# Side-chain swaps in a minibinder against a DUF3024 protein

The target is a DUF3024 domain-containing protein from Streptosporangiales. Its binding site consists of β-strands bearing aromatic and charged side chains, bordered by loops that include a proline-rich stretch near the C-terminus.

Target sequence: MSVRTRAYCERGDSVEDPTSEDLGRLVSGLTRGNRFVIVERLDAANSEYYMQAYLRDDGAYWLEYRNGGADAHFQTTCLTPQVLKRVFTMWRYSMPGWLDWFVWQPWPHDPDARDTEV

Starting minibinder, 91 residues: MSEDMKRAFKLAEEMVKEIIKDYEDREFDFSDLYKKYNFKLPSVRYIRDPERGKFYARAFVLNEKGEEFSIIVKVKKLGKGKYTYKIRVSQ

Structure prediction before any mutation:
């Protein structure tokens, strides 16, 4: 109840109830040696509410969010750290409107070569 | 290291073995492993990097006292049937 959210990165740095400035710092800390950051809700009914970003080799980000379970897990590409910082902040504070910033794909929607018609 | 840390590390090693058996599984079911090592599962996160052949699993598990342990396993495919991995456990 006292801690509602947590952010953490690959190196293991973590922040309880991160501010916009904390999220900005974590995003700015993404490097080839520290490739992902995750923000999760700890006060939700289960552990199925989070947003994560992964730094790609081309400098863009894979951005994902999960909203209650595997059937509500989506992925997109975020091109800049500025937009990434904004979307993490909006998600963290449950602000509306960020869904329209991206074209989302279901995830993990990636046909397994063994499971598909190949 | 504490007994709980040792158990968490052993759990992480078995998670790696499951990931290597079926690297392309999009989500793994580790519930039998958590039960085996007497941990409650609060969460697991998966990160895939298909460009680099990497798979990460990040778990937070609770012991009997409700104390949380952080587990990161990183598995990298090196080629035909060959993998390397790294485990980090912290509290």
């Amino acid at each position: 109840m006292s801690v509602r959210t947590r952010a953490y990165c690959e190196r293991g740095d973590s922040v309880e109830d991160p501010t916009s400035e904390d999220l900005g710092r974590l995003v700015s800390g993404l490097t080839r040696g520290n490739r992902f950051v995750i923000v999760e809700r700890l006060d939700a009914a289960n552990s199925e509410y989070y947003m994560q970003a992964y730094l790609r080799d081309d400098g863009a980000y894979w951005l994902e969010y999960r909203n209650g379970g595997a059937d509500a897990h989506f992925q997109t590409t975020c091109l800049t750290p500025q937009v990434l910082k904004r979307v993490f902040t909006m998600w963290r504070y449950s602000m509306p409107g960020w869904l329209d910033w991206f074209v989302w794909q279901p995830w993990p929607h990636d046909p397994d070569a063994r499971d598909t018609e190949v | 290291m504490s007994e709980d840390m040792k158990r968490a590390f052993k759990l992480a090693e078995e998670m790696v073995k499951e990931i290597i058996k079926d690297y392309e599984d999009r989500e793994f079911d580790f519930s039998d492993l958590y039960k085996k090592y007497n941990f409650k599962l609060p969460s697991v996160r998966y990160i895939r990097d298909p460009e680099r052949g990497k798979f990460y699993a990040r778990a937070f598990v609770l012991n009997e006292k409700g104390e949380e342990f952080s587990i990161i396993v990183k598995v990298k495919k090196l080629g035909k049937g060959k993998y390397t991995y790294k485990i980090r456990v912290s509290q």

At the start, the binder's first strand and the following loop run across target F36, I38, E40, Y50, Y54 and W62. Its other strands reach target R6, Y8 and E10. All structures and binding outcomes described here are computed, and none has been measured. Swaps always refer to the binder, and each trial is compared with the current lead, initially the starting design.

## 1. E24N

E24N is evaluated for its effect on binding, and the prediction is favorable. Binder E24, in a loop, only grazes target A113, and N24 is similarly marginal against target D115. Removing a negative charge near the target's acidic tail may help, although such faint contacts explain little. The swap is carried forward.

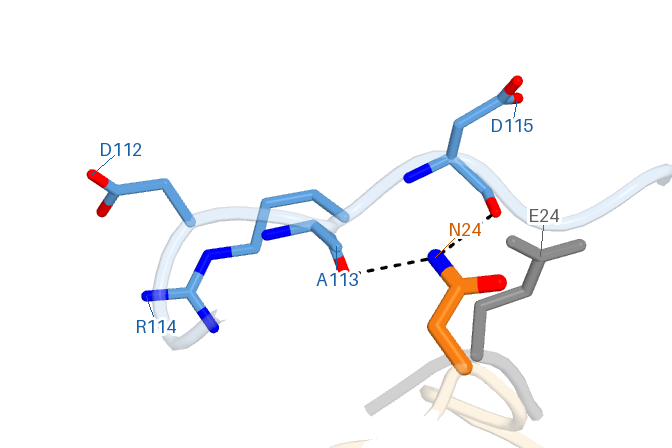
E24N beside target A113 and D115, with the old side chain in gray, the new one in orange and target residues in blue. Only one of the repeated predictions is pictured each time, with dashes for its possible hydrogen bonds; a bond that most other predictions lack is treated as absent in the text.

## 2. I47P

Modeling suggests that I47P, versus the current lead, greatly loosens binding. Binder I47, in the first strand, rests against target F36 and Y54, whereas the variant cannot be placed reliably on the target. Proline probably gives up that hydrophobic packing and may also distort the strand. I47 stays.

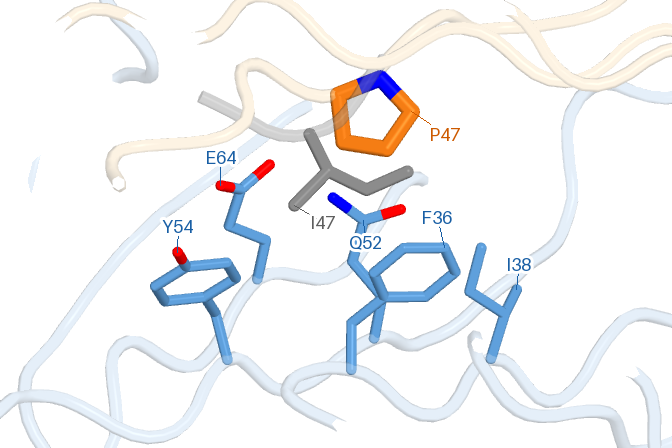
I47P laid onto the earlier design's pose, near target F36, I38 and Y54.

## 3. I47A

Under I47A, predicted affinity falls sharply, and again no dependable binding pose emerges. Alanine keeps the backbone NH that proline lacks, so the simplest reading of both results is that target F36 and Y54 need more hydrophobic bulk from a residue suited to a strand. The swap is dropped.

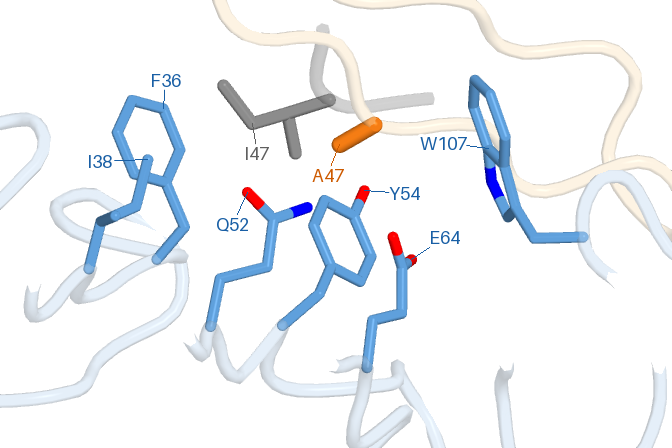
I47A with target F36, I38, Q52 and Y54.

## 4. R58K

For R58K, the computed call on binding is favorable. Arginine and lysine at this second-strand position both lie against target Y8. Lysine keeps the positive charge with a smaller end group, but the unchanged contact does not explain the gain. K58 joins N24 in the current lead.

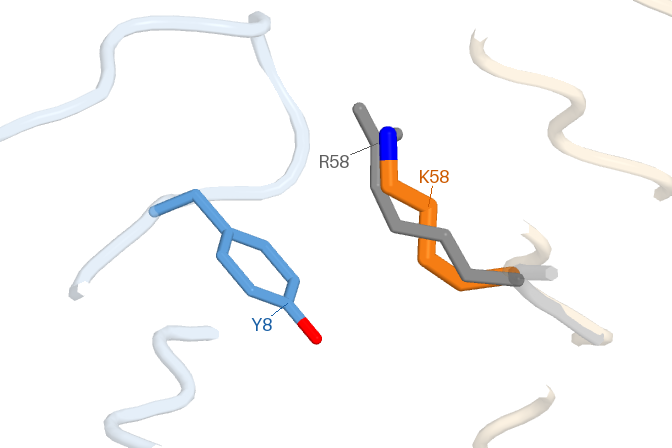
R58K next to target Y8.

## 5. P42R

The modeled complex suggests that P42R tightens binding. Binder P42, in the first strand, only brushes target S47, while R42 sits near target R6, a pairing of like charges that would not normally help. Elsewhere, binder Y56 gains a hydrogen bond to target E10, binder K54 approaches target R35, and binder E51 loses both its salt bridge to target R56 and its proximity to target D57. The benefit may come from freeing the strand of proline's constraints. R42 is kept.

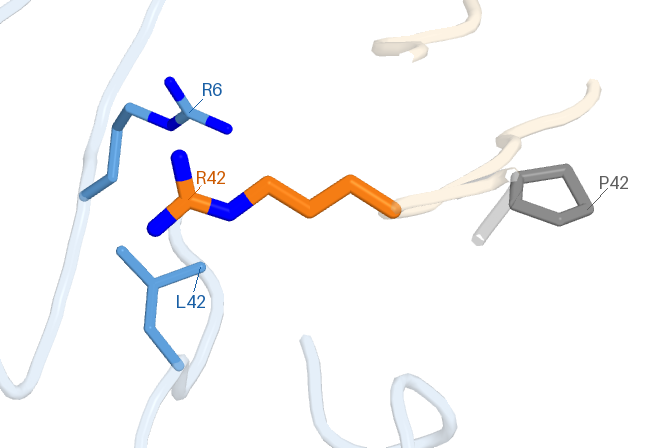
P42R near target R6 and L42, with the old binder laid onto the new pose.

## 6. D49V/E68W

Under D49V/E68W, expected affinity drops steeply, and the model finds no convincing pose. In the current lead, first-strand D49 hydrogen-bonds to target Y54 and lies against target W62, while third-strand E68 forms a salt bridge with target R6. The hydrophobic replacements cannot reproduce these carboxylate interactions, and either could account for the loss. Neither is retained.

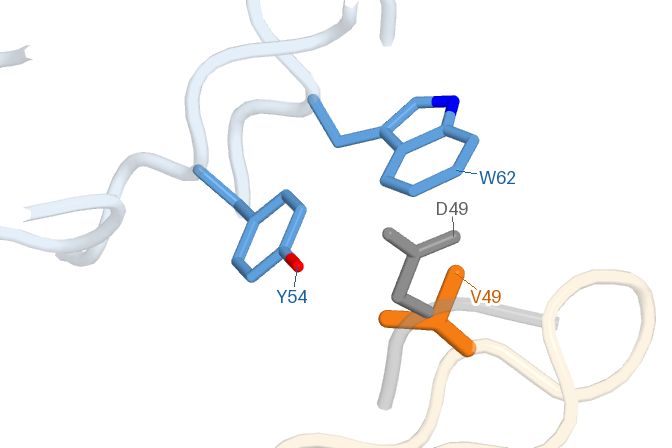
D49V laid onto the earlier design's pose, beside target Y54 and W62.

## 7. N24D/Y56R

N24D/Y56R is assessed for binding, and the prediction is strongly unfavorable. Binder loop position 24 has no persistent target contact before or after. Binder Y56, in the second strand, hydrogen-bonds to target E10 and packs against target E10, F36 and Y54. Arginine there makes only a salt bridge to target E10, and the binder shifts. Lost aromatic packing is a plausible cause, though the two swaps are not separated. Both are discarded.

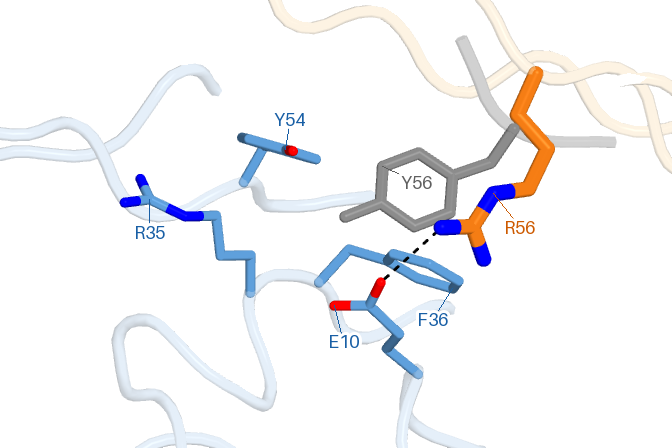
Y56R among target E10, R35, F36 and Y54.

## 8. S43K

The modeled complex indicates that S43K loosens binding considerably. Binder S43, in the first strand, makes only glancing contact with target E40 and S47. Lysine forms a salt bridge with the former and packs against the latter, but also nears target R6. The pose shifts, and binder R26 leaves target W107 and P108. Since a positive charge near target R6 is tolerated at binder position 42, the longer side chain may matter as much as repulsion. S43 stays.

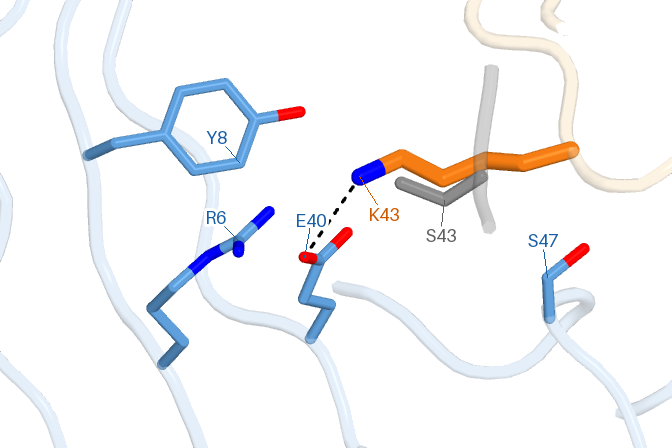
S43K with target R6, Y8, E40 and S47.

## 9. R88E

Under R88E, predicted affinity holds about steady. Binder R88, in the fourth strand, hydrogen-bonds to the backbone of target E10 and leans on target R11, whereas glutamate makes no lasting contact. As the binder shifts, its R48 picks up packing with target W107 and P108 and a salt bridge to target D110, which may offset the losses. The current lead keeps R88.

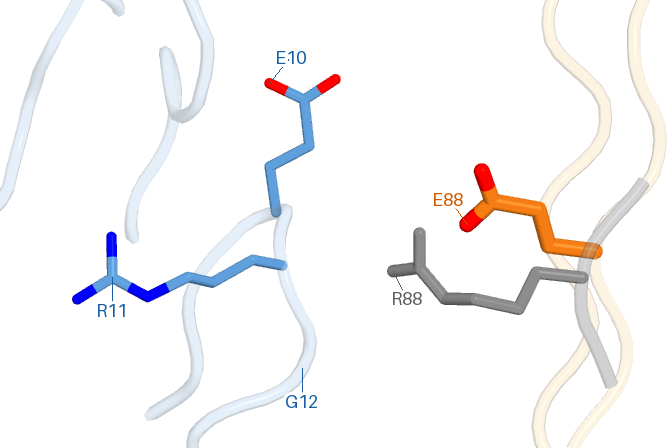
R88E beside target E10, R11 and G12.

## 10. K54E/K86S

For K54E/K86S, the predicted effect on binding is favorable. Binder K54, in the second strand, lies near the positive charge of target R35, while E54 removes that pairing and just skims target Y54. Fourth-strand position 86 has no stable target contact in either form. Binder Y46 and R48 gain packing against target W107, although binder Y56 loses target Y54 and binder I72 loses target F36. Relief of repulsion is a reasonable explanation, but neither swap is tested alone. Both are carried forward.

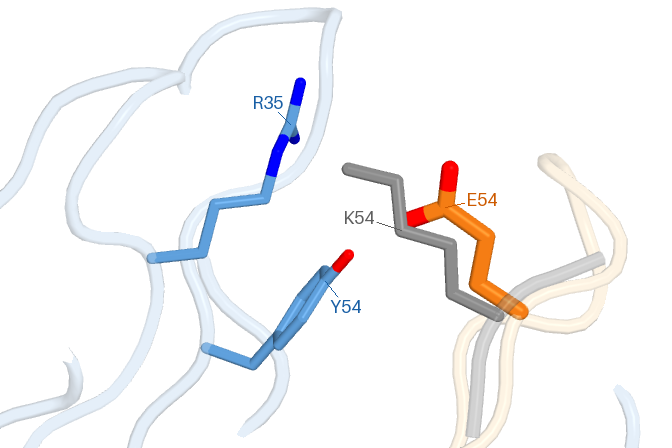
K54E near target R35 and Y54.

## 11. Y56F

The modeled complex suggests that Y56F leaves binding essentially unchanged. Phenylalanine preserves the packing against target E10 and F36 but cannot make the hydrogen bond to target E10. The ring therefore seems to matter more than the hydroxyl, consistent with trial 7. The current lead retains tyrosine.

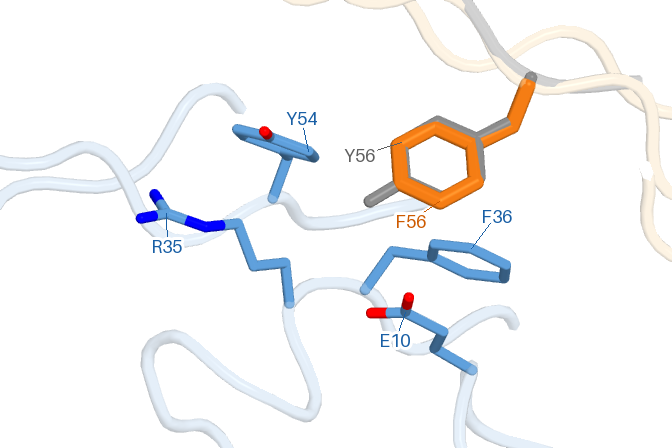
Y56F among target E10, R35, F36 and Y54.

## 12. I47V/E51V

Under I47V/E51V, computed affinity stays roughly level. Binder V47 still contacts target F36 and Y54, suggesting that a smaller β-branched side chain can serve where alanine and proline do not. In the adjoining loop, binder V51 keeps the glutamate's packing against target W62 but lacks its salt bridge to target R56, which is present again in the current lead. Neither swap is adopted.

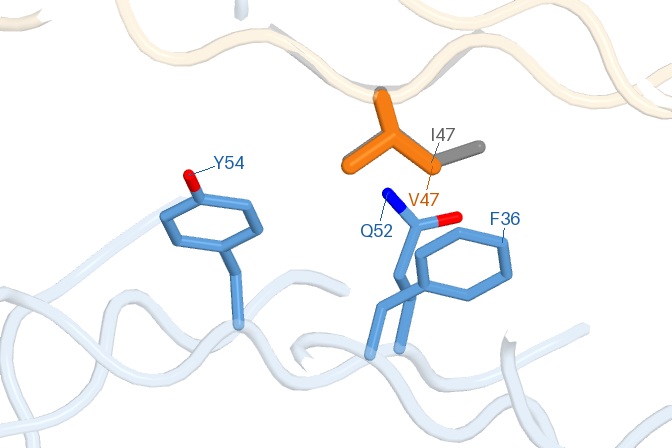
I47V with target F36, Q52 and Y54.

## 13. R52W

R52W is evaluated for its effect on binding, and the computed call is strongly unfavorable. Binder loop residue R52 lies against target R35, despite their like charges, and forms a salt bridge with target D57. Tryptophan scarcely reaches that aspartate, and binder Y46 and R48 lose their packing around target W107. A rigid, neutral ring apparently cannot replace the reach and charge of arginine. R52 stays.

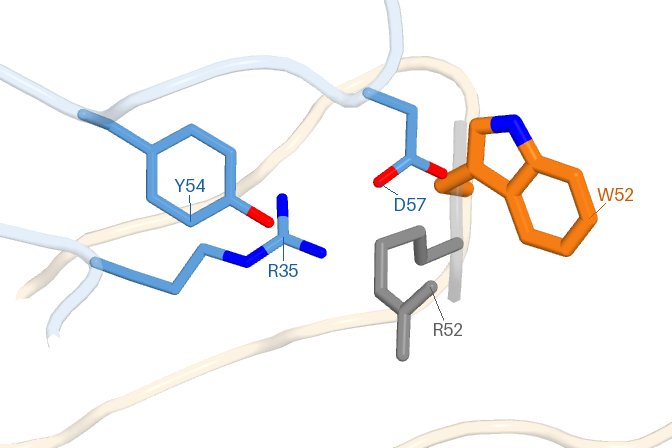
R52W beside target R35, Y54 and D57.

## 14. E51A

In the modeled complex, E51A makes little difference to binding. Alanine gives up both the salt bridge to target R56 and the packing against target W62, leaving a faint contact with target R114. Binder R48 also loses its salt bridge to target D110. Together with trial 12, this suggests that the glutamate contributes little overall. The current lead is unchanged.

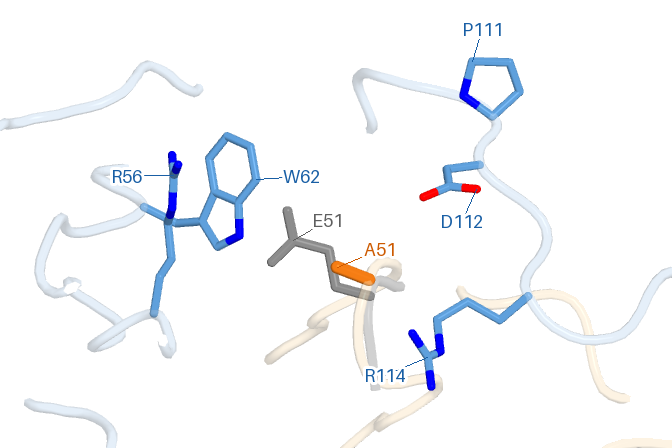
E51A with target R56, W62 and R114.

## 15. R42D/F60H

Under R42D/F60H, predicted affinity goes down sharply, and no reliable pose is obtained. In the current lead, first-strand R42 is near target R6, and second-strand F60 covers target R6 and Y8. Aspartate might be expected to complement the target arginine, while histidine offers a smaller, more polar ring for packing. The loss cannot be assigned to either swap, and both are dropped.

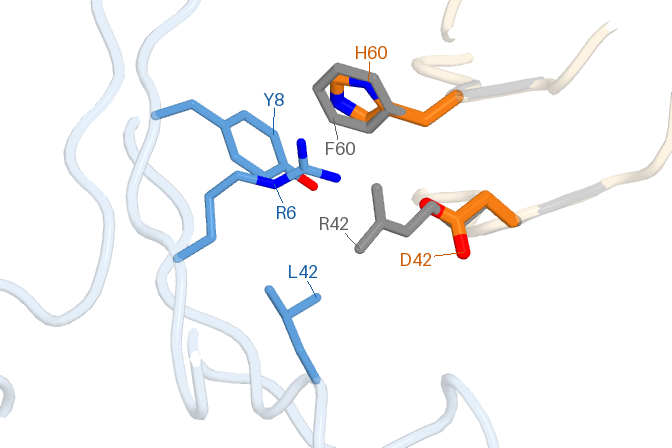
R42D/F60H laid onto the earlier design's pose, near target R6, Y8 and L42.

## 16. D49G

For D49G, the call on predicted binding is unfavorable. Glycine loses the aspartate's hydrogen bond to target Y54 and its packing against target Y54 and W62, keeping only a light touch on the tyrosine. Binder Y46 and R48 also lose contacts with the target's C-terminal loop. The aspartate probably steadies this end of the first strand, a reading compatible with trial 6. D49 stays.

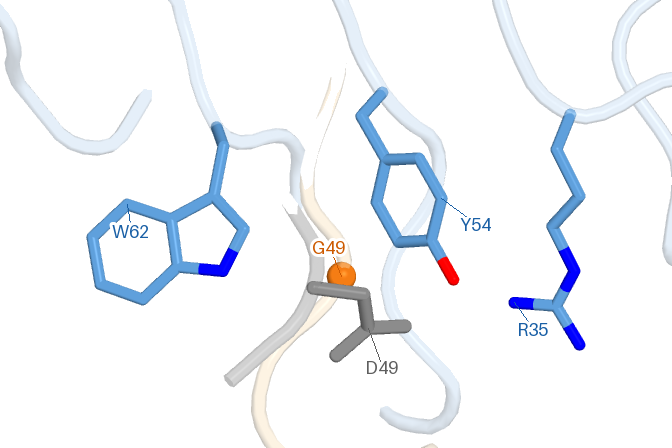
D49G beside target R35, Y54 and W62.

## Final design and the target's preferences

The best design is the lead from trial 10, carrying E24N/P42R/K54E/R58K/K86S. It is predicted to bind far better than the start, and its interface is modeled with confidence.

Final sequence: MSEDMKRAFKLAEEMVKEIIKDYNDREFDFSDLYKKYNFKLRSVRYIRDPERGEFYAKAFVLNEKGEEFSIIVKVKKLGKGKYTYSIRVSQ

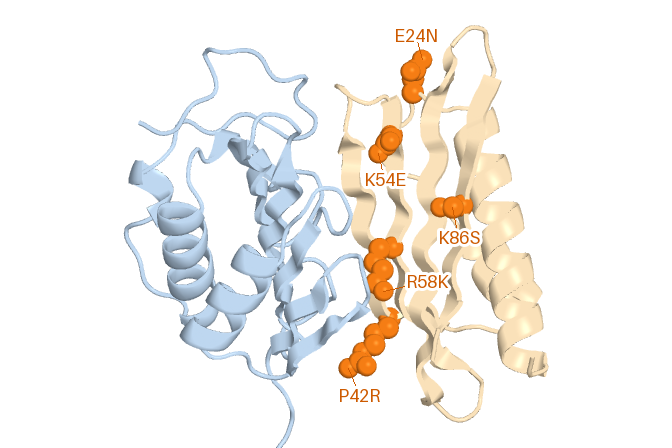
The whole final complex, with the target in pale blue, the binder in pale orange and side chains that differ from the start as orange spheres.

The predictions favor an interface built on the binder's first strand and the loop after it. Position 47 calls for a β-branched hydrophobic residue against target F36 and Y54, position 49 for aspartate beside target Y54 and W62, and position 52 for arginine reaching target D57. Binder R45, Y46 and R48 add contacts with target E40, Q52, W107 and D110, but are not varied.

On the second strand, the models favor tyrosine or phenylalanine at position 56 and lysine over arginine at 58. Arginine is preferred to proline at first-strand position 42, and asparagine to glutamate at loop position 24. Support for binder E54, F60, E68 and S86 comes only from paired swaps. Binder positions 51 and 88 tolerate the replacements tried, so a visible salt bridge or hydrogen bond need not be essential.

The predictions argue against proline or alanine at binder position 47, lysine at 43, glycine at 49 and tryptophan at 52. They also disfavor the pairs D49V/E68W, N24D/Y56R and R42D/F60H, each of which changes the chemistry of a side chain that lies against the target's aromatic rings.